# A nanobody against the loops of McrB

The surface this nanobody covers on McrB, a bacterial mitomycin resistance protein, is a patch of loops and short stretches of helix, with acidic side chains lying beside hydrophobic ones and small glycines.

Target sequence: MKKAAIAAQALHLQQIPNIGPAMVKDFHLLGIRQCTDLIGENPYALYERLCELTATRHDPCVIDTFISAVRFMEGAPARPWWHYTEERKKTLSLRGK

Starting nanobody: QVQLQESGGGLVQPGGSLRLSCIASGRTSSIDKMGWFRQVPGKERTFVSGIRWIIGTTYYVNSVKGRFTISRDRAKNTVYLQMNSLKPEDTAVYYCAAKVRNEPLLYWGQGTQVTVSS

Structure prediction before any mutation:
């Protein structure tokens, strides 16, 4: 699926950079159906809820993908998910998790 | 079908304050969130702050935390953005936005200019 260059072009979840079919299924489990549902969401809360719903501890890079998707829909440039890895590690370290 | 009208923009010195207002009209019963974006010429609109309409949970981008406060008055269908400690980098057109439940696109106001300059 062709990726959107900016948030205004994203009409389907899979058009969001870094978001493939598996992540779309995860978003649907989380009640995220429209791209604009991501605006103002907390990526760390989304991750914890996903783990609860699936009874599975997912790879931490899923958090980075959630950050990427939320930030893109909030107006950030398209970036690879690993752009956010350092931010995620720092955030989790400060929480003592 | 929601119409949004912003007000409260203007020219202010660095360190100053402004309060933006946005009145929603039309089919407002299905509004899920309201908020503010801003746009500098040549760049995309970027999220600034939002509020869940019914429960009042607030969201802020890091660059405005501690300086901006979003609030709403559901009786008046109005959302406010109190902007304190304004900086030149806050200069932008500020747009009110509404997220309606189960709709893919946001509703937008016309925008109000905020200019922070000495």
């Amino acid at each position: 699926m062709k990726k959107a260059a900016i948030a205004a072009q994203a009409l389907h979840l899979q058009q969001i950079p870094n978001i493939g079919p598996a992540m779309v299924k995860d978003f649907h489990l989380l009640g995220i159906r429209q791209c604009t549902d991501l605006i103002g969401e907390n990526p760390y809360a989304l991750y914890e809820r996903l783990c609860e719903l699936t009874a599975t501890r997912h790879d931490p890079c899923v958090i980075d993908t959630f950050i990427s998707a939320v930030r893109f829909m909030e107006g950030a440039p398209a970036r690879p998910w690993w752009h956010y890895t350092e931010e995620r590690k720092k955030t989790l370290s400060l929480r003592g998790k | 079908q929601v119409q949004l009208q912003e007000s409260g923009g203007g020219l202010v010195q660095p360190g100053g304050s402004l309060r933006l207002s946005c009145i929603a009209s039309g089919r407002t019963s299905s509004i899920d969130k309201m908020g503010w974006f801003r746009q500098v010429p040549g760049k995309e609109r970027t999220f600034v702050s939002g509020i869940r309409w019914i429960i009042g949970t607030t969201y802020y981008v890091n660059s405005v935390k501690g300086r901006f406060t979003i609030s709403r008055d559901r009786a008046k269908n109005t959302v406010y953005l109190q902007m304190n400690s304004l900086k030149p980098e806050d200069t932008a057109v500020y747009y009110c936005a509404a997220k309606v439940r189960n709709e893919p696109l946001l509703y937008w106001g016309q925008g109000t200019q905020v200019t922070v300059s000495s």

Numbering runs sequentially along each chain, not by an antibody scheme. The patch centers on the target's Q34 to E41, with I6, L11, E74 and G75 alongside. The binder meets it with both its CDR loops and its framework.

Every structure and binding effect here is a computed, presumably reasonable guess, and nothing is measured. Each candidate makes replacements in the incumbent, the best binder so far, and is compared with it.

## The acidic pair, D37 and E41

The first candidate changes K to N at position 33, in CDR1, and R to Y at position 52, in CDR2. Both old residues form salt bridges with the target's E41, and K33 also hydrogen-bonds to the backbone of target I39. The model's output is severely impaired binding, with no reliable placement of the binder. Removing both positive partners of E41 is a plausible cause.

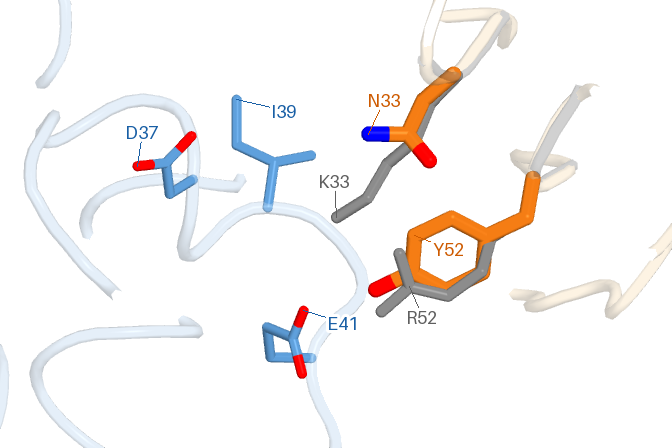
K to N at position 33 and R to Y at position 52, overlaid on the incumbent's pose near target D37, I39 and E41, with old side chains gray, new ones orange and target residues blue. Each close-up shows one of several predicted models, with close polar atoms joined by dashes; the discussion ignores those that don't recur across predictions.

Next, CDR3 takes K to R at position 99, N to S at 102, P to A at 104 and L to I at 105. K99 lies against the target's T36 and forms a salt bridge with its D37, while the P104 backbone hydrogen-bonds to T36. N102 grazes target Q34, and L105 grazes target L11 and T36. The set renders the binder far less potent in the prediction, and no dependable complex emerges. Arginine keeps the charge, so shape or loop conformation may be responsible.

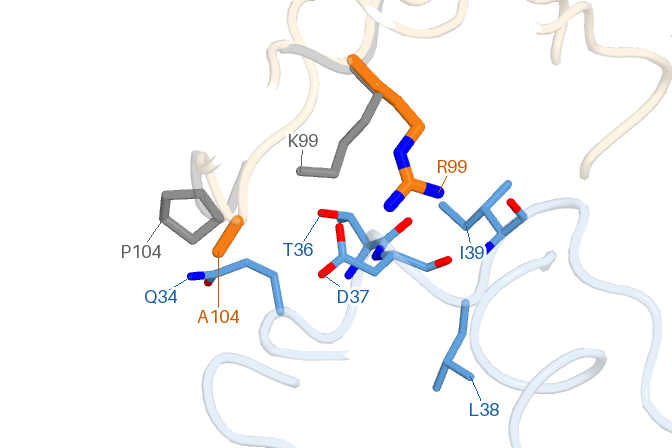
K to R at position 99 and P to A at position 104, overlaid on the incumbent's pose near target Q34 and T36 to I39.

## CDR3 along T36, CDR2 over G40

Another candidate changes E to Q at position 103 and L to Y at 105. E103 only brushes the target's Q34 and T36, much as L105 brushes its L11 and T36. The computed outcome for target engagement is a large loss, leaving the binding position uncertain. Such light contacts do little to explain it.

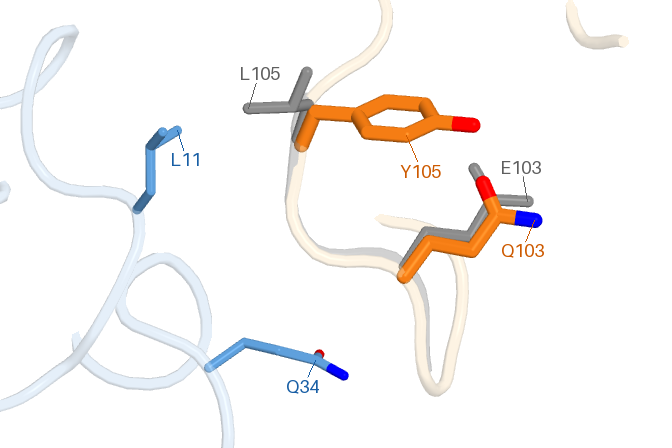
E to Q at position 103 and L to Y at position 105, with target L11 and Q34.

The same lightly touching pair now becomes E to D at position 103 and L to F at 105. From what the model says, this likely diminishes binding sharply, again without a trustworthy pose. The negative charge survives here, so the shared suspect is an aromatic ring at 105, though neither candidate isolates it.

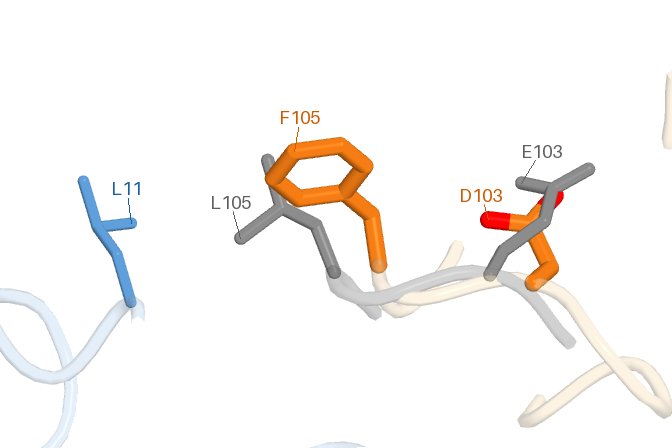
E to D at position 103 and L to F at position 105, with target L11.

The following candidate combines Y to S at position 59, where the CDR2 tyrosine rests on target G40, with E to L at 103, P to L at 104 and L to M at 105, all along target T36. The predicted summary is a setback. S59 still meets G40, the backbones of L103 and L104 bond to T36, and L104 reaches target L11, while M105 makes no lasting contact. The added contacts apparently fail to offset some other cost.

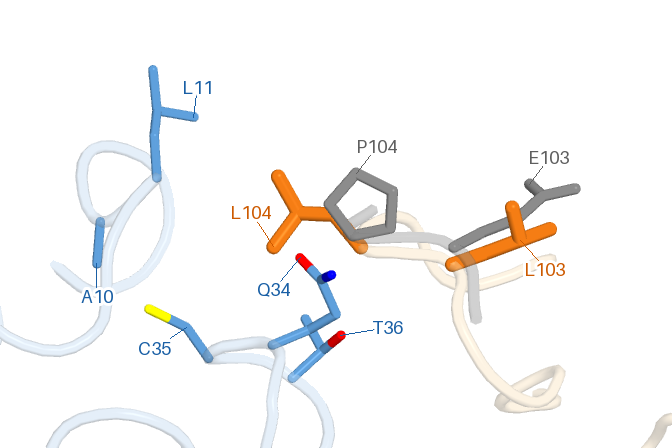
P to L at position 104 and E to L at position 103, with target A10, L11, Q34, C35 and T36.

Next come K to S at position 33, Y to N at 59, E to N at 103 and P to D at 104. The old residues touch the target at I39 and E41, at G40, at Q34 and T36, and at T36, respectively. Introducing these greatly decreases predicted affinity, and the model cannot settle on a pose. Losing a positive charge and placing aspartate near an acidic patch could both contribute.

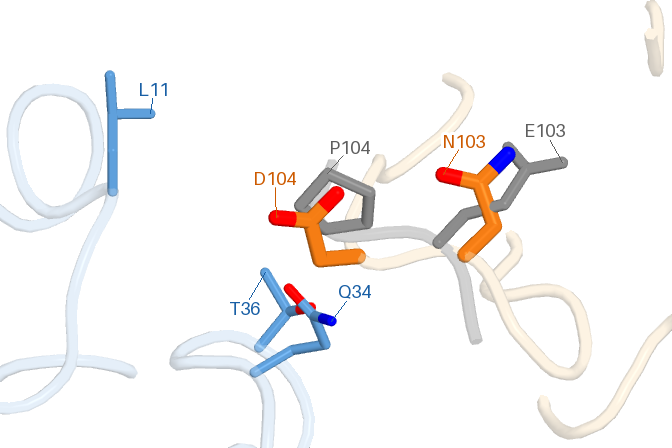
P to D at position 104 and E to N at position 103, overlaid on the incumbent's pose near target L11, Q34 and T36.

Then Y to W at position 59, over target G40, is paired with L to R at 106, where the leucine leans on target T36. The model returns badly impaired binding and no credible docking. Tryptophan may be too bulky, or arginine may be a poor substitute in a hydrophobic contact.

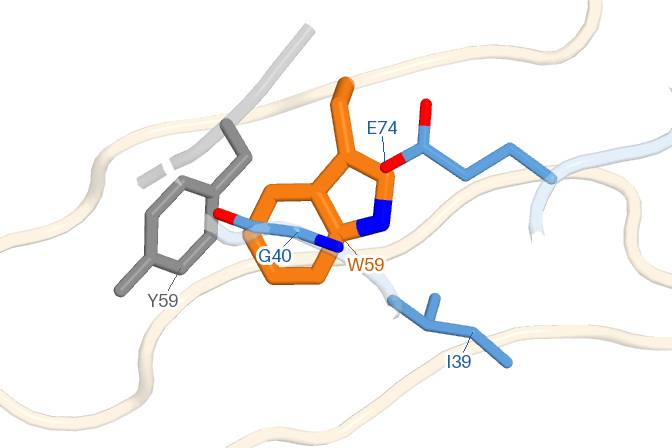
Y to W at position 59, with target I39, G40 and E74.

P to K at position 104 comes alone, replacing the proline whose backbone bonds to target T36. It leaves the binder about as potent as before in the prediction, and the incumbent stays. K104 retains that bond and lies against target Q34. A backbone interaction can survive a side-chain swap, which probably explains the tolerance.

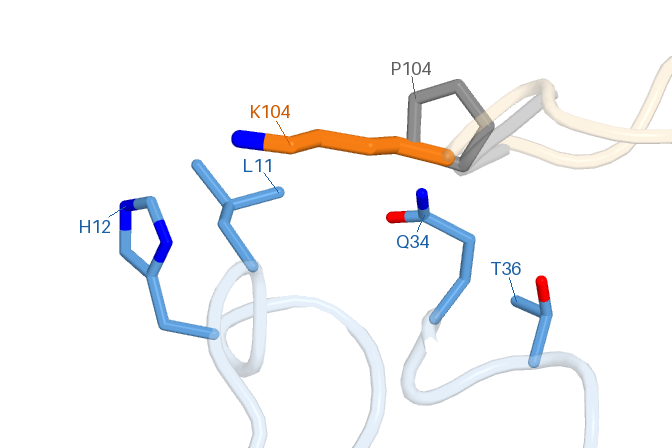
P to K at position 104, with target L11, H12, Q34 and T36.

## The rim of the interface

The next candidate changes T to S at position 57, a CDR2 site with no persistent target contact, and N to D at 102, which grazes target Q34. The computed outcome for engagement is an improvement, and this becomes the incumbent. S57 and D102 touch no more than their predecessors, but the binder's Y59 now reaches target E74. The benefit may be indirect, and neither replacement can claim it alone.

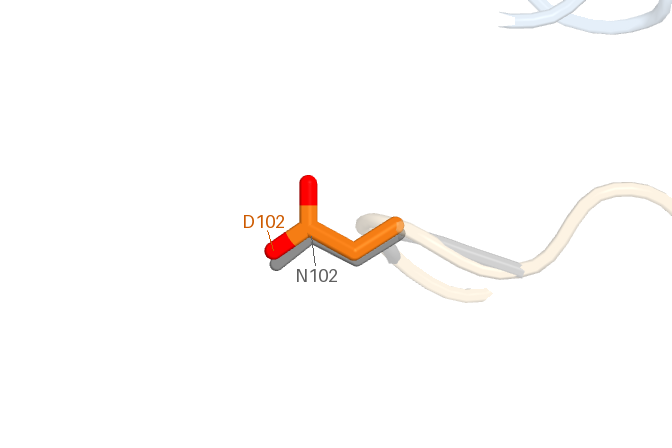
N to D at position 102, with no target residue near enough to draw.

On that background come R to H at position 52, D to G at 102, P to T at 104 and L to I at 106. On the target, R52 pairs with E41, D102 skims Q34, and P104 and L106 meet T36. According to the model, the combination likely diminishes binding a great deal, and its placement is unresolved. Histidine, shorter and mostly neutral, probably cannot maintain the salt bridge, and glycine may loosen CDR3.

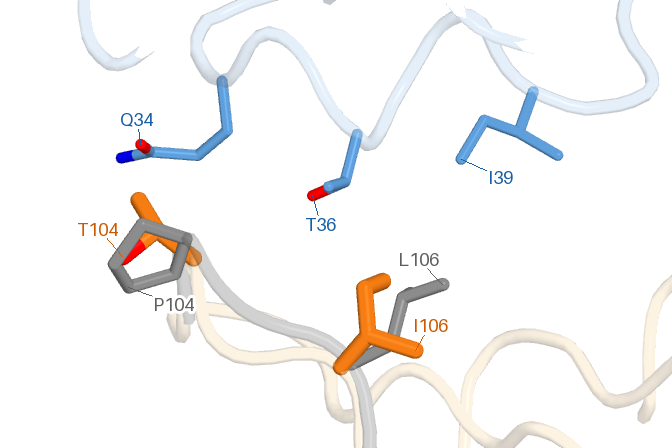
L to I at position 106 and P to T at position 104, overlaid on the incumbent's pose near target Q34, T36 and I39.

P to D at position 104 returns with L to T at 105, replacing one residue bonded to target T36 and another that just brushes it. In summary, the prediction is a major setback with no convincing complex. Since lysine is tolerated at 104, losing proline seems an insufficient explanation. The negative charge or the lost leucine is more suspect.

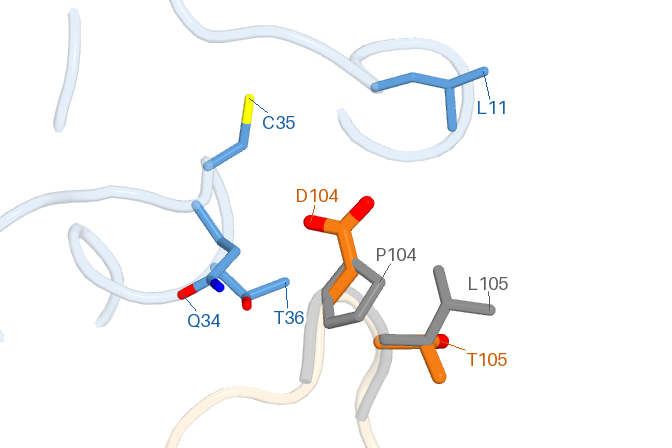
P to D at position 104 and L to T at position 105, with target L11, Q34, C35 and T36.

## Around G40 and I39

Y to V at position 59 is tried alone, removing a ring that touches target G40 and E74. Introducing it increases predicted affinity, making this the incumbent. V59 keeps the G40 contact and gives up E74. A compact hydrophobic group may sit more comfortably against the glycine, although the contacts themselves show no gain.

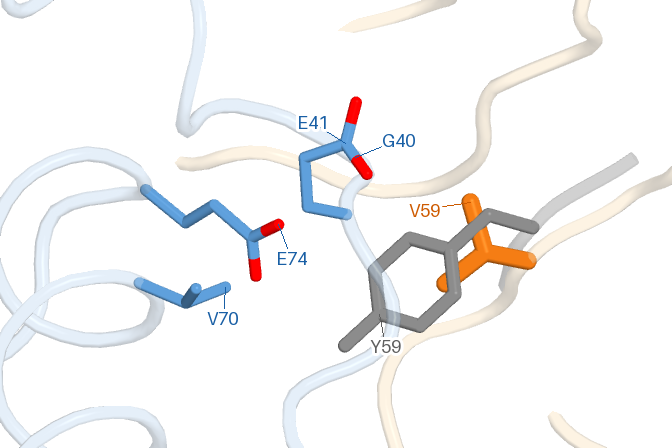
Y to V at position 59, with target G40, E41, V70 and E74.

The next candidate changes W to L at position 53, I to L at 55, V to Y at 59 and K to N at 99. The first two have no stable target contact, and V59 covers target G40. K99 pairs with target D37 and now also hydrogen-bonds to target T36. The modelled result is heavily impaired binding.

Y59 still meets G40, and N99 hydrogen-bonds to the target's Q34, T36 and D37. The backbones of binder V100 and E103 bond to Q34, while P104 loses its bond to T36. The salt bridge is gone, and the binder's D32 sits near the like-charged D37. Neutral hydrogen bonds seem a poor trade for the charge, though restoring tyrosine probably costs something too.

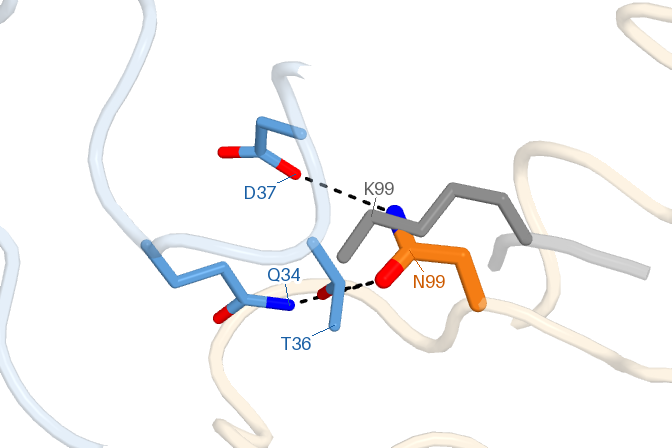
K to N at position 99, with target Q34, T36 and D37.

K to I at position 33 follows, with P to I at 104. K33 pairs with target E41 and bonds to the target backbone at D37 and I39, while P104 bonds to target T36. These render the binder much less potent by prediction, with no clear pose. Isoleucine's side chain cannot donate hydrogen bonds, making position 33 a likely contributor.

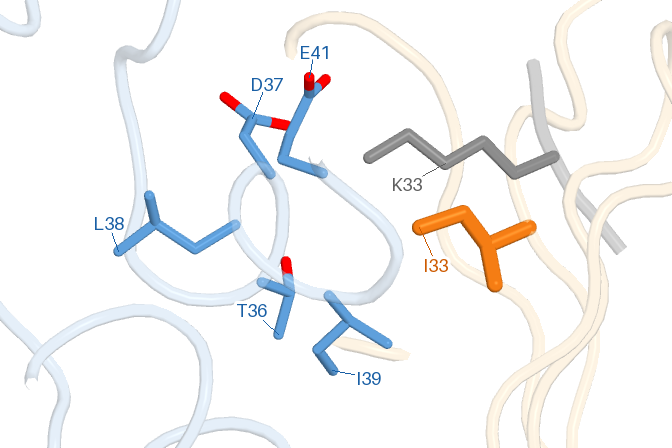
K to I at position 33, with target T36 to I39 and E41.

Another candidate brings V to P at position 59, E to H at 103, L to V at 105 and L to I at 106. V59 covers target G40, E103 and L105 skim target T36, and L106 rests on target T36 and I39. The predicted outcome for engagement is a loss. Those contacts largely persist and the H103 backbone bonds to T36, but the binder's K99 loses its hydrogen bond there. A subtle shift of CDR3 may be involved.

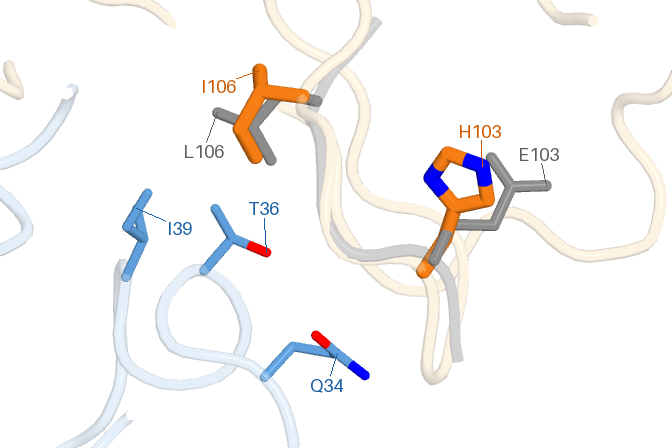
L to I at position 106 and E to H at position 103, with target Q34, T36 and I39.

V to Q at position 59, over target G40, arrives with L to G at 105, at the edge of target T36. The model says this likely diminishes binding substantially. Q59 keeps G40 and adds a hydrogen bond to the backbone of target E41, G105 still skims T36, and K99 again loses its bond to T36. Stripping away the leucine may destabilize the loop by more than the new bond repays.

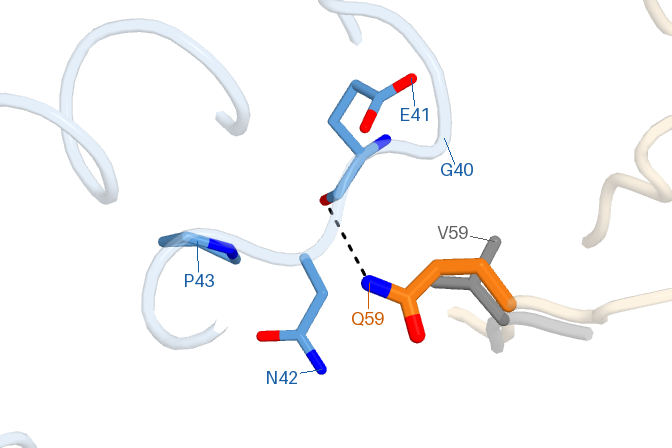
V to Q at position 59, with target G40, E41, N42 and P43.

## From CDR1 across to L11

Next are K to R at position 33, M to L at 34, R to E at 101 and P to K at 104. K33 holds the target's E41 and its backbone at D37 and I39, and P104 bonds to target T36. The binder's M34 and R101 make no regular contact. The predicted summary is an improvement, and the candidate becomes the incumbent.

R33 keeps the backbone bonds without the salt bridge, while L34 and E101 stay clear of the target. K104 and L105 now both press against target L11, and neither K99 nor K104 hydrogen-bonds to T36, so those bonds appear dispensable. Better burial of L11 could explain the gain, but K104 alone is neutral in the earlier background, and no single replacement earns the credit.

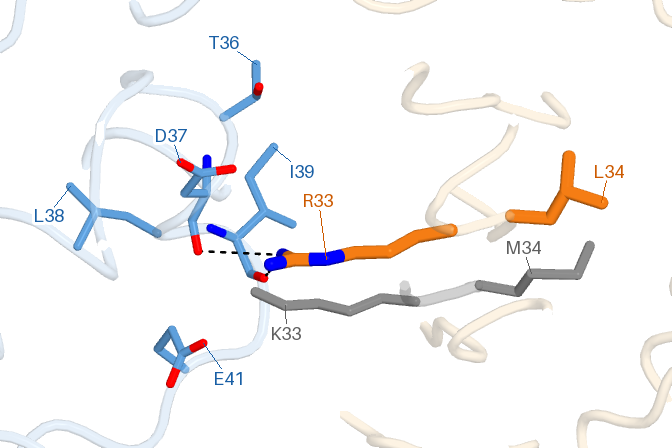
K to R at position 33 and M to L at position 34, with target T36 to I39 and E41.

L to E at position 105 and L to F at 106 then replace the leucines resting on target L11 and T36, respectively. Introducing them steeply decreases predicted affinity and leaves no reliable pose. Glutamate is probably a poor neighbor for L11, and phenylalanine may crowd T36.

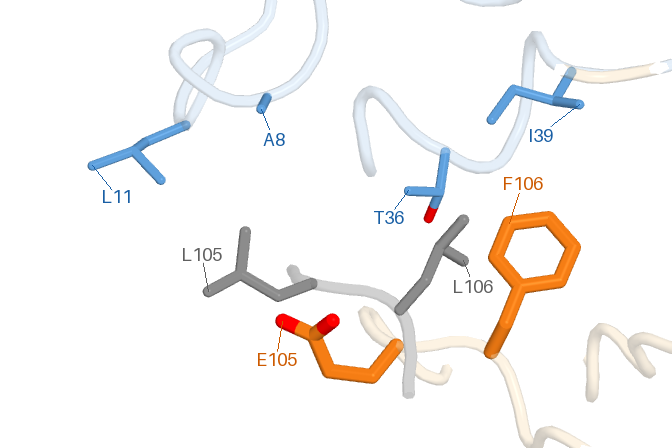
L to F at position 106 and L to E at position 105, with target A8, L11, T36 and I39.

## What McrB wants from a binder

The best design carries R33, L34, S57, V59, E101, D102 and K104. It is predicted to bind far better than the start, with a confidently modelled interface.

Final nanobody: QVQLQESGGGLVQPGGSLRLSCIASGRTSSIDRLGWFRQVPGKERTFVSGIRWIIGSTVYVNSVKGRFTISRDRAKNTVYLQMNSLKPEDTAVYYCAAKVEDEKLLYWGQGTQVTVSS

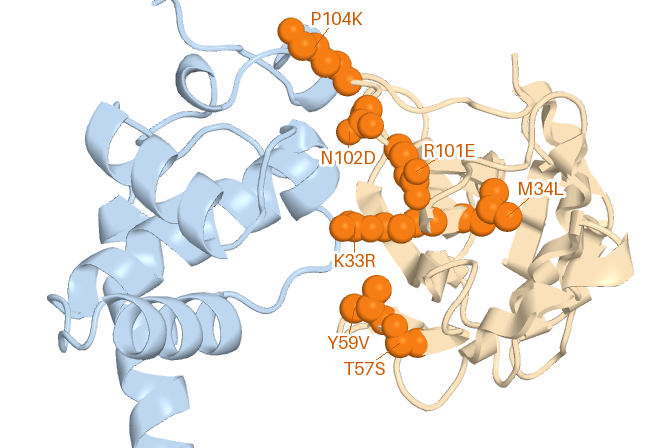
The whole final complex, with the target pale blue, the binder pale orange and side chains that differ from the start as orange spheres.

The predictions favor long, positive side chains facing the acidic patch: binder K99 for target D37, R52 for target E41, and arginine or lysine at 33 to hydrogen-bond with the target backbone. They also favor leucines at 105 and 106, against target L11 and T36. Position 104 accepts proline or lysine, and valine beats tyrosine at 59, although it has no steady contact in the final model.

The framework supplies the rest, untested by any replacement. Binder F37 and F47 cover target I39, and F47 also meets target G40 and E74, bonding to the latter backbone to backbone. Binder E44 and T46 lie against target I6 and G75.

The predictions discourage neutral residues at 33, 52 and 99, aspartate at 104, and replacing E103 or either leucine, though all these warnings come from combined replacements. The binder's D32 remains a possible liability beside target D37. Above all, the models favor preserving charge pairing and hydrophobic fit over simply adding hydrogen bonds.